The most distinctive residue of this site is a cysteine, the first in the Cys-x-x-Cys motif with which HMA domains typically bind metal. The target is an HMA domain-containing protein from a Euryarchaeota archaeon, and the binder is an antibody Fv.

Target: MGIFSKTDRFEFNVTGMDCGGCESKLTSAVSSLNGVKSVEASATNGTVVVLAKGQTAHAIVESILGAGFNVVM

Starting binder: VH: QVQLQQPGAELVKPGTSMKLSCKASGYTFTKYQMHWVKQRPGQGLEWIGMIVIYYDYTKYNENFKSKATLTVDKSSSTAYMQFSSLTSEDSAVYYCVRISPDDYPKSPDGYYWGQGTTLTVSS VL: DIVLTQSPASLAVSLGQRATISCRASESLSDFGRSYLHWYQQKPGQPPKLLIFRVSNLVSGIPVRFSGSGSRTDFTLTINPVEADDVATYYCHQANGRSYTFGSGTKLEIK

Predicted starting complex, target first:
């Protein structure tokens, strides 16, 4: 029997990522949250995919907003 | 067409609680953020807080955290702001503001303002 | 939180002359070459009306006599020439995802 926490996948529609460093800025902000395993930000698709253990959509939304980007869905 | 319906006026007594409504129509309610702004008579505009409706995520101006609670009813497309224990300093016009931060970052139409509710707190 | 300080608090200008309104932010509003600083007009009994978004972009339908400029911490709204319909209070506004702030306001009057 495994004792590992489940890794959750979150996907967000995010706007404002239309600059040369925007994906990196967003990625850095979200990656600093505890339990985040990966962050894939696509300015082209307007999406952010997060794999994390022990995180909530609220915390990730707060981190994205705090980095200066907007979450719509 | 987009509409945000707010009551024009509310008269309440100090020390009570009250919930202001903002009924949205003409768009997909859950795809936008709803913000609230206070304006005391003859004074400037203060941001109270916001909700990302899809996630029920709220964020408040620190000065309003103990005063206001923001909620939504998704089934009726209605946003609410509830006050705790009203005082005369809460007498103001309160606007709900729909913000679509950047479906179109170059578009001028990201914000849509309600007409405001004039709240009078009087003994 | 970012504080937006407007000057002057009130301004009286003759019809046909230039009005200049300043907005200073307590920290830089530059974010990868863009600033989310907006200008609003408000007349009594009405909600604010957007004039200019992101520093210098004029909203469709707003007269070209309104213009905006600035960068980082210092921003300016210019009305040239001033007309009678411009009597109102003007606010700068910033949004950065973390906070949403309005300037203290500048009341424009015709002298």
């Amino acid at each position: 029997m495994g004792i590992f926490s489940k890794t959750d996948r979150f996907e967000f529609n995010v706007t404002g990522m239309d600059c040369g460093g925007c994906e990196s800025k967003l990625t850095s902000a979200v990656s600093s949250l505890n339990g985040v395993k990966s962050v894939e930000a696509s300015a082209t698709n307007g999406t952010v995919v997060v794999l994390a253990k022990g995180q909530t959509a609220h915390a990730i939304v707060e981190s994205i907003l705090g980095a200066g980007f907007n979450v719509v869905m | 067409q987009v509409q945000l319906q707010q009551p024009g006026a509310e008269l309440v007594k100090p020390g009570t609680s009250m919930k202001l409504s903002c009924k949205a129509s003409g768009y997909t309610f859950t795809k936008y953020q709803m913000h609230w702004v206070k304006q005391r008579p003859g004074q400037g505009l203060e941001w109270i807080g916001m909700i990302v409706i899809y996630y029920d995520y709220t964020k408040y101006n620190e000065n309003f955290k103990s005063k206001a609670t923001l909620t939504v009813d998704k089934s009726s497309s209605t946003a609410y702001m509830q006050f705790s224990s009203l005082t005369s300093e809460d007498s103001a016009v309160y606007y709900c503001v729909r913000i679509s931060p950047d479906d179109y970052p170059k578009s001028p139409d990201g914000y849509y303002w309600g007409q405001g509710t004039t709240l009078t707190v009087s003994s | 939180d970012i504080v937006l300080t407007q000057s002057p608090a009130s301004l009286a200008v003759s019809l046909g002359q230039r009005a200049t309104i300043s907005c200073r932010a307590s920290e830089s509003l530059s974010d990868f070459g863009r600033s989310y600083l907006h200008w609003y007009q408000q007349k009594p009994g009405q909600p604010p009306k957007l004039l200019i978004f992101r520093v210098s972009n004029l909203v469709s339908g707003i007269p070209v006599r309104f213009s905006g400029s600035g960068s980082r911490t210092d921003f300016t709204l210019t009305i040239n020439p001033v007309e009678a319909d411009d009597v109102a209070t003007y606010y700068c506004h910033q949004a950065n995802g973390r906070s949403y702030t309005f300037g203290s306001g500048t009341k424009l009057e015709i002298k």

Every structure here is a prediction, and every effect on binding is computed from those structures, not measured. Binder residues carry H: or L: for the heavy or light chain, numbered sequentially along each; target residues have no prefix. Each variant is made from, and compared with, the incumbent, the best design so far.

## Variant 1: L:Arg98→Ile, L:Tyr100→Lys

In CDR-L3, L:Arg98 rests against Gly66 on a target helix, and L:Tyr100 grazes Asn70. For this pair, the predicted binding verdict is neutral, so the starting design stays. Isoleucine packs on Leu65 and lysine finds no steady partner, apparently an even exchange.

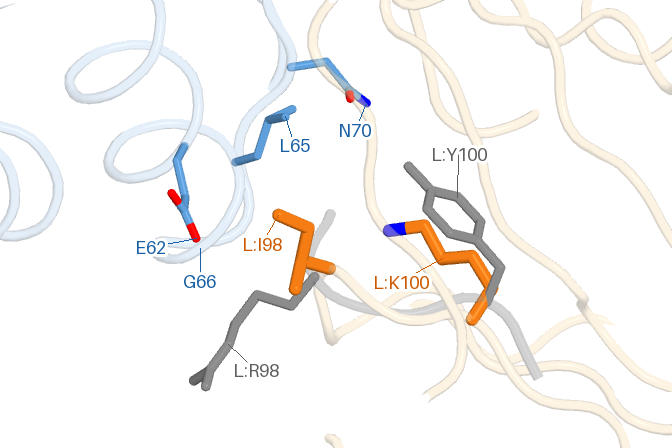
L:Arg98→Ile and L:Tyr100→Lys near Glu62, Leu65, Gly66 and Asn70, with old side chains gray, new ones orange and target residues blue. Here and below, any dashes link polar atoms that lie close in one sampled model; the text follows the consensus of the predictions, so the two can differ.

## Variant 2: H:Thr58→Ala, L:Asn96→Ser

H:Thr58 in CDR-H2 has no steady target contact, while L:Asn96 in CDR-L3 brushes Leu65 and Gly68. The modelled hold on the target is stronger, and this becomes the incumbent.

Neither new residue makes steady contact. However, H:Pro101 gains Val72, L:Tyr100 hydrogen-bonds to Asn70, and L:Arg98 forms a backbone-to-backbone hydrogen bond with Leu65. Smaller side chains may let the loops settle closer.

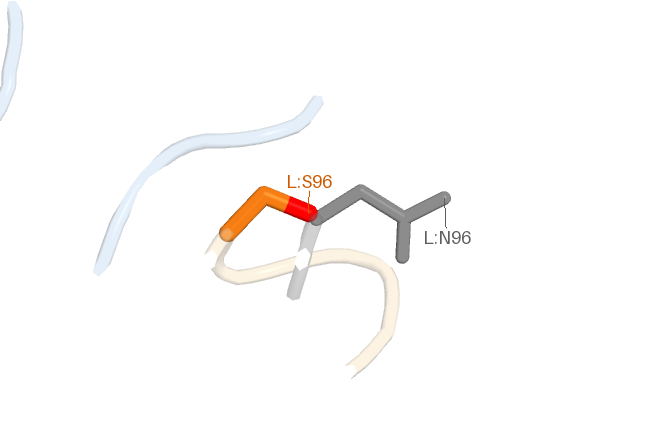
L:Asn96→Ser, with no target residue near enough to draw.

## Variant 3: H:Tyr57→Phe, L:Arg98→Leu

H:Tyr57 in CDR-H2 lies along the helix at His58, Val61, Glu62 and Leu65; L:Arg98 bonds to Leu65 and touches Gly66. Evaluated for binding, the pair draws an unfavorable computed call.

Phenylalanine keeps the ring's contacts. Leucine packs on Leu65 and Gly66 without the backbone bond, and L:Tyr36 loses a hydrogen bond to Asp18. These losses may outweigh a new H:Lys59–Glu62 salt bridge.

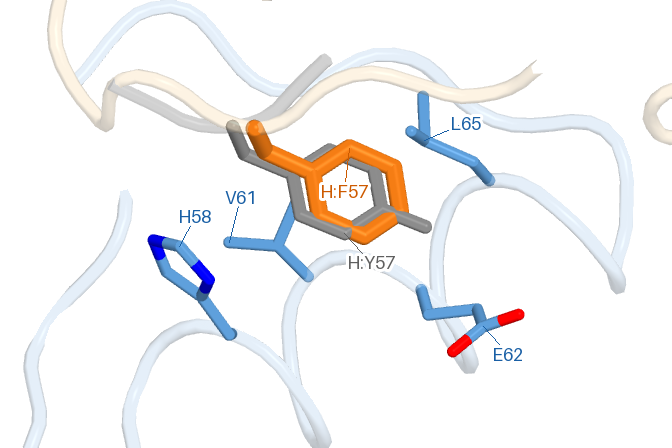
H:Tyr57→Phe beside His58, Val61, Glu62 and Leu65.

## Variant 4: H:Tyr54→Arg, H:Tyr57→Asp

H:Tyr54, also in CDR-H2, packs on the terminal Met73, and H:Tyr57 covers the helix. The predicted verdict is strongly unfavorable. No reliable pose emerges, so contacts cannot explain it. Charged groups plausibly suit these largely nonpolar surfaces poorly, and aspartate would sit near Glu62.

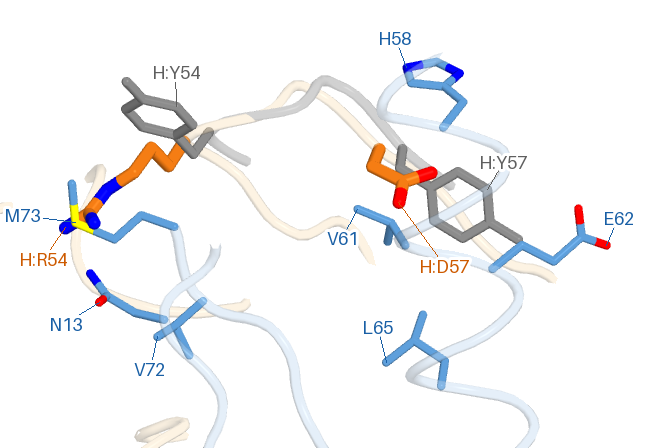
H:Tyr54→Arg and H:Tyr57→Asp laid onto the incumbent's pose, near His58, Val61, Glu62, Leu65 and Met73.

## Variant 5: H:Asp102→Glu, L:Asp31→Gly

H:Asp102 in CDR-H3 currently has no steady partner, whereas L:Asp31 in CDR-L1 forms a salt bridge with Lys25. The binder's predicted hold is stronger, and both mutations carry forward.

The longer glutamate reaches Val72, while glycine only skims Cys19. Added reach or a more flexible CDR-L1 could be responsible; either way, the salt bridge appears dispensable.

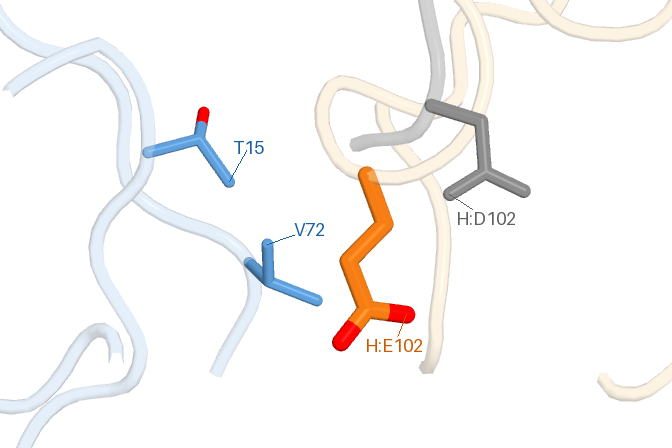
H:Asp102→Glu with Thr15 and Val72.

## Variant 6: L:Gly97→Glu, L:Tyr100→Lys

L:Gly97 lightly touches Leu65, Gly68 and Phe69, and L:Tyr100 hydrogen-bonds to Asn70. The computed call on binding is strongly unfavorable.

Neither replacement holds a contact, and L:Arg98 loses its bond to Leu65. Glutamate may not fit where the backbones approach so closely. The same lysine was tolerated in variant 1, but the tyrosine then had no hydrogen bond to lose.

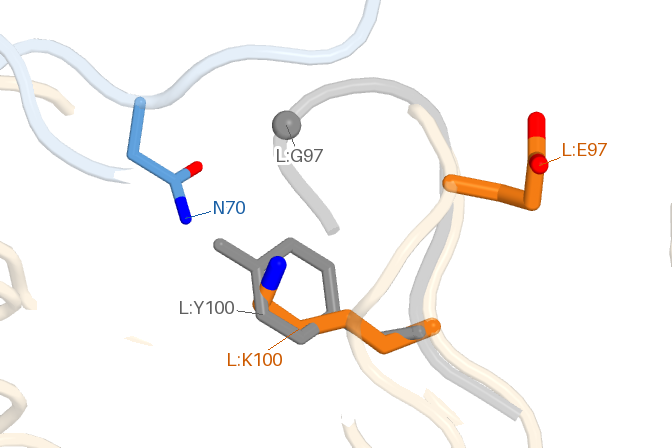
L:Gly97→Glu and L:Tyr100→Lys near Asn70, with the old binder laid onto the new pose.

## Variant 7: H:Gln33→Asn, H:Tyr54→Met

H:Gln33 in CDR-H1 hydrogen-bonds to Asn70 and the Val71 backbone, while H:Tyr54 leans on Met73. Here the modelled verdict is unfavorable.

Both replacements keep those contacts. H:Glu102 loses Val72, but other contacts appear, including an L:Arg54–Asp18 salt bridge, so the cause is unclear.

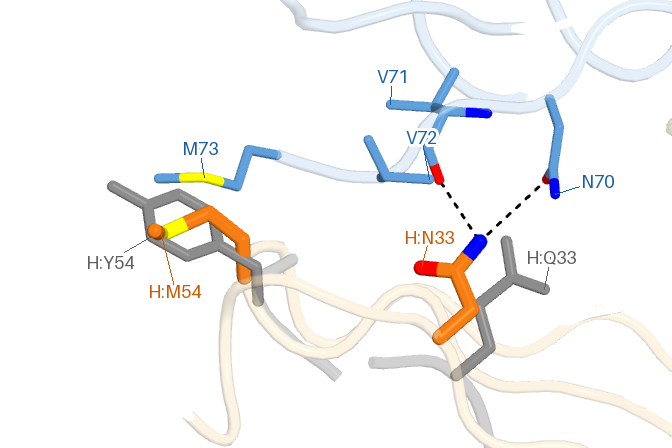
H:Gln33→Asn and H:Tyr54→Met beside Asn70, Val71, Val72 and Met73.

## Variant 8: H:Tyr57→Gly, L:Phe32→Tyr

H:Tyr57 covers the helix. L:Phe32 in CDR-L1 packs on Cys19, Gly21 and Lys25, with a backbone hydrogen bond to Lys25. The hold on the target is predicted to be weaker.

Glycine scarcely reaches the helix, and the new tyrosine only brushes Cys19. H:Met50 and H:Val52 pick up Leu65, but probably cannot make up for both rings' lost packing.

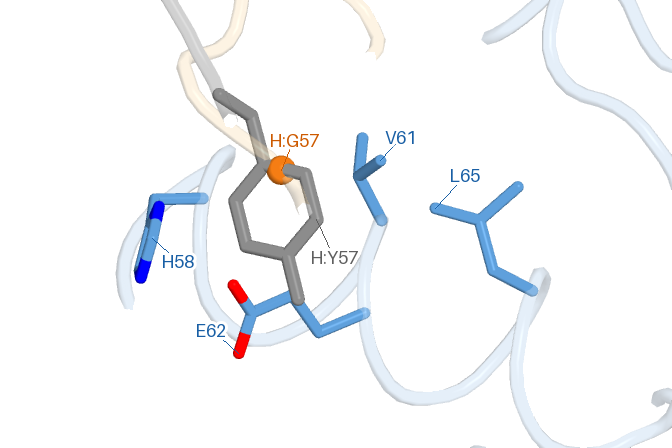
H:Tyr57→Gly opposite His58, Val61, Glu62 and Leu65.

## Variant 9: H:Tyr54→Met, L:Arg98→Glu

H:Tyr54 contacts Met73, and L:Arg98 bonds to Leu65 while sitting near the like-charged Lys25. The predicted call is strongly unfavorable, with no trustworthy pose.

Reversing the charge looks attractive on paper. Yet the same methionine kept a pose in variant 7, which casts suspicion on glutamate, perhaps repelled by the helix's carbonyl oxygens.

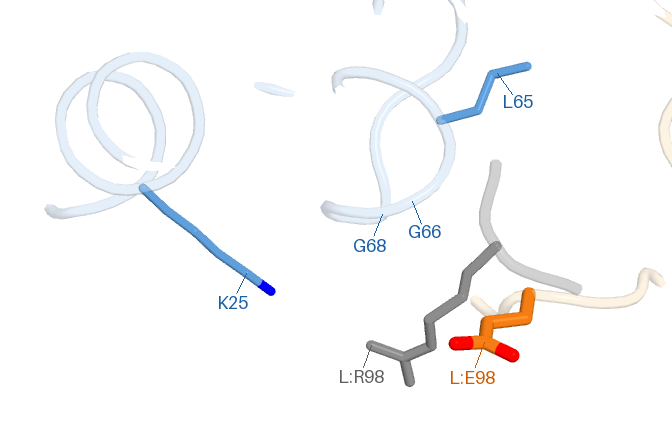
L:Arg98→Glu near Lys25, Leu65, Gly66 and Gly68.

## Variant 10: L:Tyr36→Val, L:Arg98→Lys

L:Tyr36 in CDR-L1 hydrogen-bonds to Asp18, and L:Arg98 to Leu65. The computed binding verdict is neutral, and the incumbent stays.

Valine loses contact, while lysine preserves the backbone bond. This suggests that the tyrosine's bond is expendable and that either basic side chain serves at L:98.

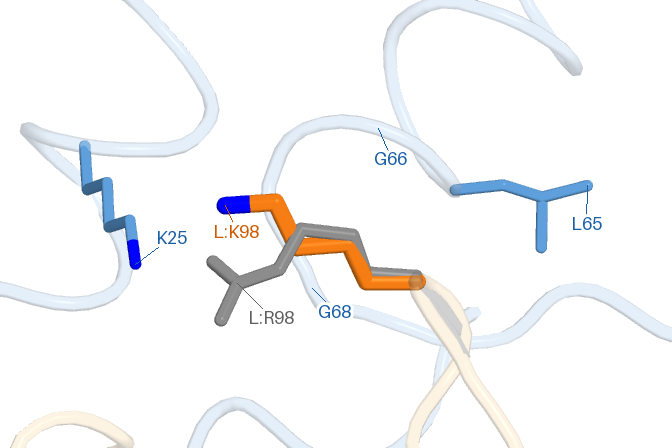
L:Arg98→Lys near Lys25, Leu65, Gly66 and Gly68.

## Variant 11: H:Lys31→Leu, H:Tyr54→Leu

H:Lys31 in CDR-H1 and H:Tyr54 both pack on Met73. In this variant, the modelled hold is much weaker.

Both leucines still touch Met73, but H:Tyr55 loses its backbone hydrogen bond to His58. Contacts explain little of so large a drop; branched side chains may fit here less well than a ring and a flexible chain.

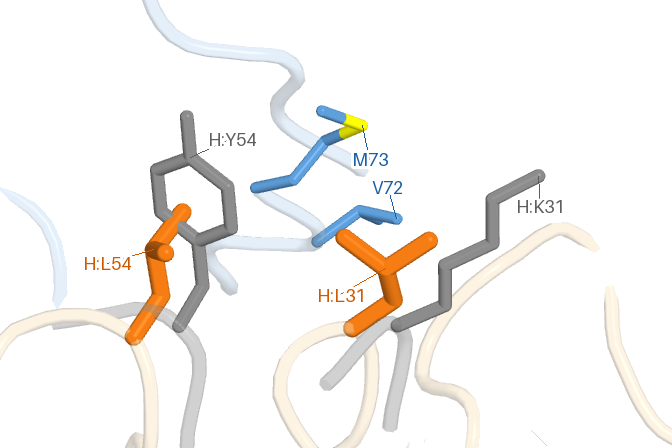
H:Lys31→Leu and H:Tyr54→Leu beside Val72 and Met73.

## Variant 12: H:Tyr55→Gly, L:Arg34→Lys

H:Tyr55 in CDR-H2 nestles among Phe12, Ala57, Val61, Val71 and Met73, hydrogen-bonding through its backbone to His58 and also to the Met73 backbone. L:Arg34 in CDR-L1 forms a salt bridge with Asp18. The computed call is strongly unfavorable, and no dependable pose remains.

Lysine conserves the charge, whereas glycine would empty a hydrophobic pocket, making it the likelier cause.

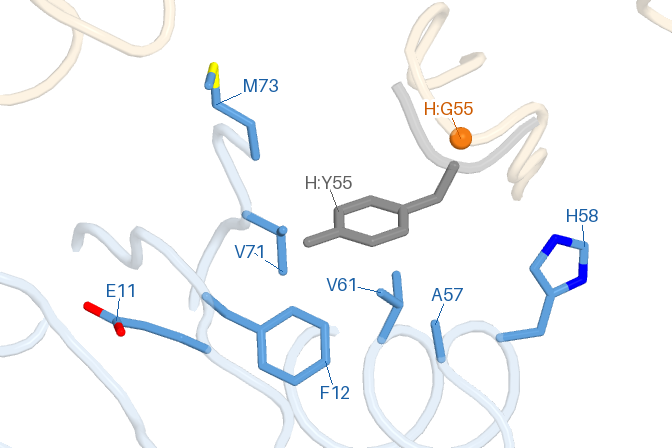
H:Tyr55→Gly laid onto the incumbent's pose, among Phe12, Ala57, His58, Val61, Val71 and Met73.

## Variant 13: H:Val52→Ile, H:Ser100→Asn

H:Val52 in CDR-H2 just reaches Leu65, Val71 and Val72, and H:Ser100 in CDR-H3 has no steady contact. The predicted verdict is favorable, giving a new incumbent.

Isoleucine packs on all three residues, its extra carbon plausibly filling a gap, while asparagine grazes Val72. H:Glu102 also gains Thr15, and L:Gly97 forms a backbone-to-backbone bond with Gly68. Neither mutation is tested alone.

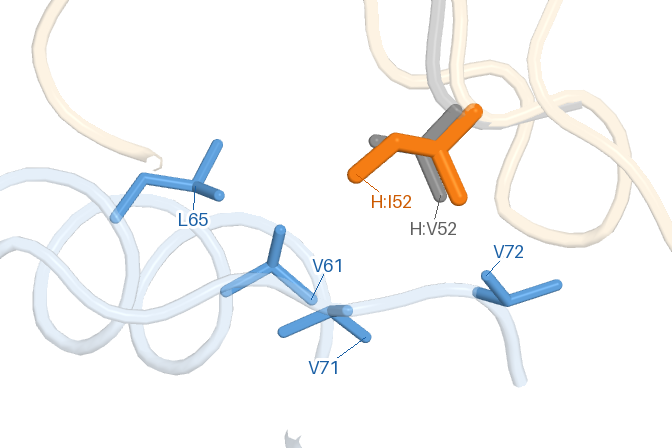
H:Val52→Ile among Val61, Leu65, Val71 and Val72.

## Variant 14: L:Phe32→Ser, L:Gly33→Ser

L:Phe32 spans Cys19, Gly20, Gly21 and Lys25, and L:Gly33 lightly touches the surface around Cys22 and Gly68. The predicted hold is essentially unchanged, so the incumbent remains.

The first serine only brushes Lys25, the second has no steady partner, and the L:Gly97–Gly68 bond disappears. Packing near the cysteines therefore seems to contribute little.

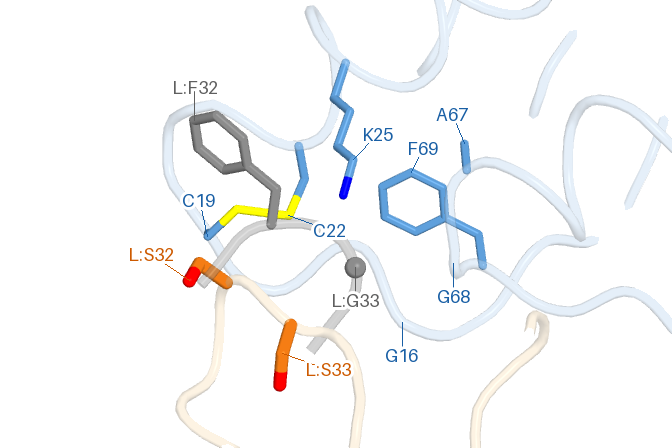
L:Phe32→Ser and L:Gly33→Ser near Cys19, Cys22, Lys25 and Gly68.

## Variant 15: H:Ile52→Tyr, L:Gly31→Glu

H:Ile52 sits against Leu65, Val71 and Val72, while L:Gly31 skims Cys19. The computed call on binding is strongly unfavorable, without a credible pose.

Earlier designs accommodate an acid at L:31, so the likelier problem is tyrosine overfilling the space that valine and isoleucine fit.

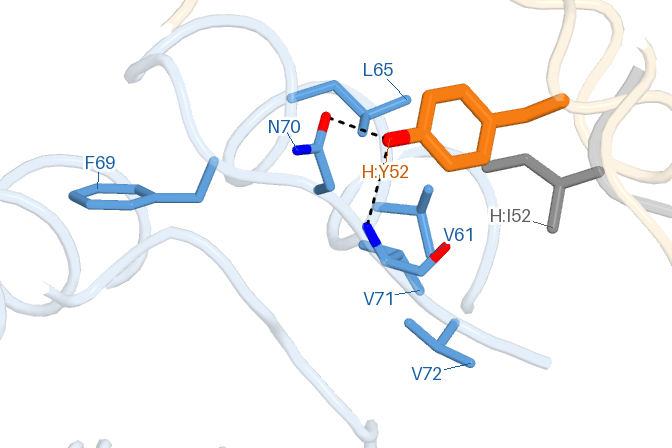
H:Ile52→Tyr among Val61, Leu65, Phe69, Asn70, Val71 and Val72.

## What this target wants

The best design is variant 13, with a confidently modelled interface and much better predicted binding than the start. It carries H:Val52→Ile, H:Thr58→Ala, H:Ser100→Asn, H:Asp102→Glu, L:Asp31→Gly and L:Asn96→Ser.

Final binder: VH: QVQLQQPGAELVKPGTSMKLSCKASGYTFTKYQMHWVKQRPGQGLEWIGMIIIYYDYAKYNENFKSKATLTVDKSSSTAYMQFSSLTSEDSAVYYCVRINPEDYPKSPDGYYWGQGTTLTVSS VL: DIVLTQSPASLAVSLGQRATISCRASESLSGFGRSYLHWYQQKPGQPPKLLIFRVSNLVSGIPVRFSGSGSRTDFTLTINPVEADDVATYYCHQASGRSYTFGSGTKLEIK

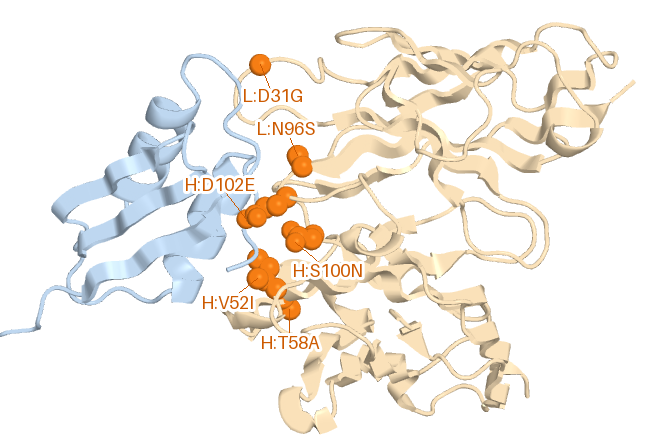
The final complex, target pale blue and binder pale orange, with side chains that differ from the start as orange spheres.

Because mutations come in pairs, individual roles remain inferences. The predictions favor a hydrophobic core built on CDR-H2: tyrosine at H:55 in the pocket by Phe12, tyrosine at H:57 along the helix, and a medium aliphatic side chain at H:52. They also favor keeping H:Tyr54 against Met73, since every variant replacing it fares worse.

Around that core, they favor hydrogen bonds to Asn70 from H:Gln33 and L:Tyr100, with glycine at L:97 and arginine or lysine at L:98 for close backbone pairing. CDR-L1 looks more forgiving at L:31, L:32, L:33 and L:36, although no favored design gives up the L:Arg34–Asp18 salt bridge. The changes to avoid are stripping or charging the CDR-H2 rings, putting a bulky ring at H:52, and placing acids at L:97 or L:98.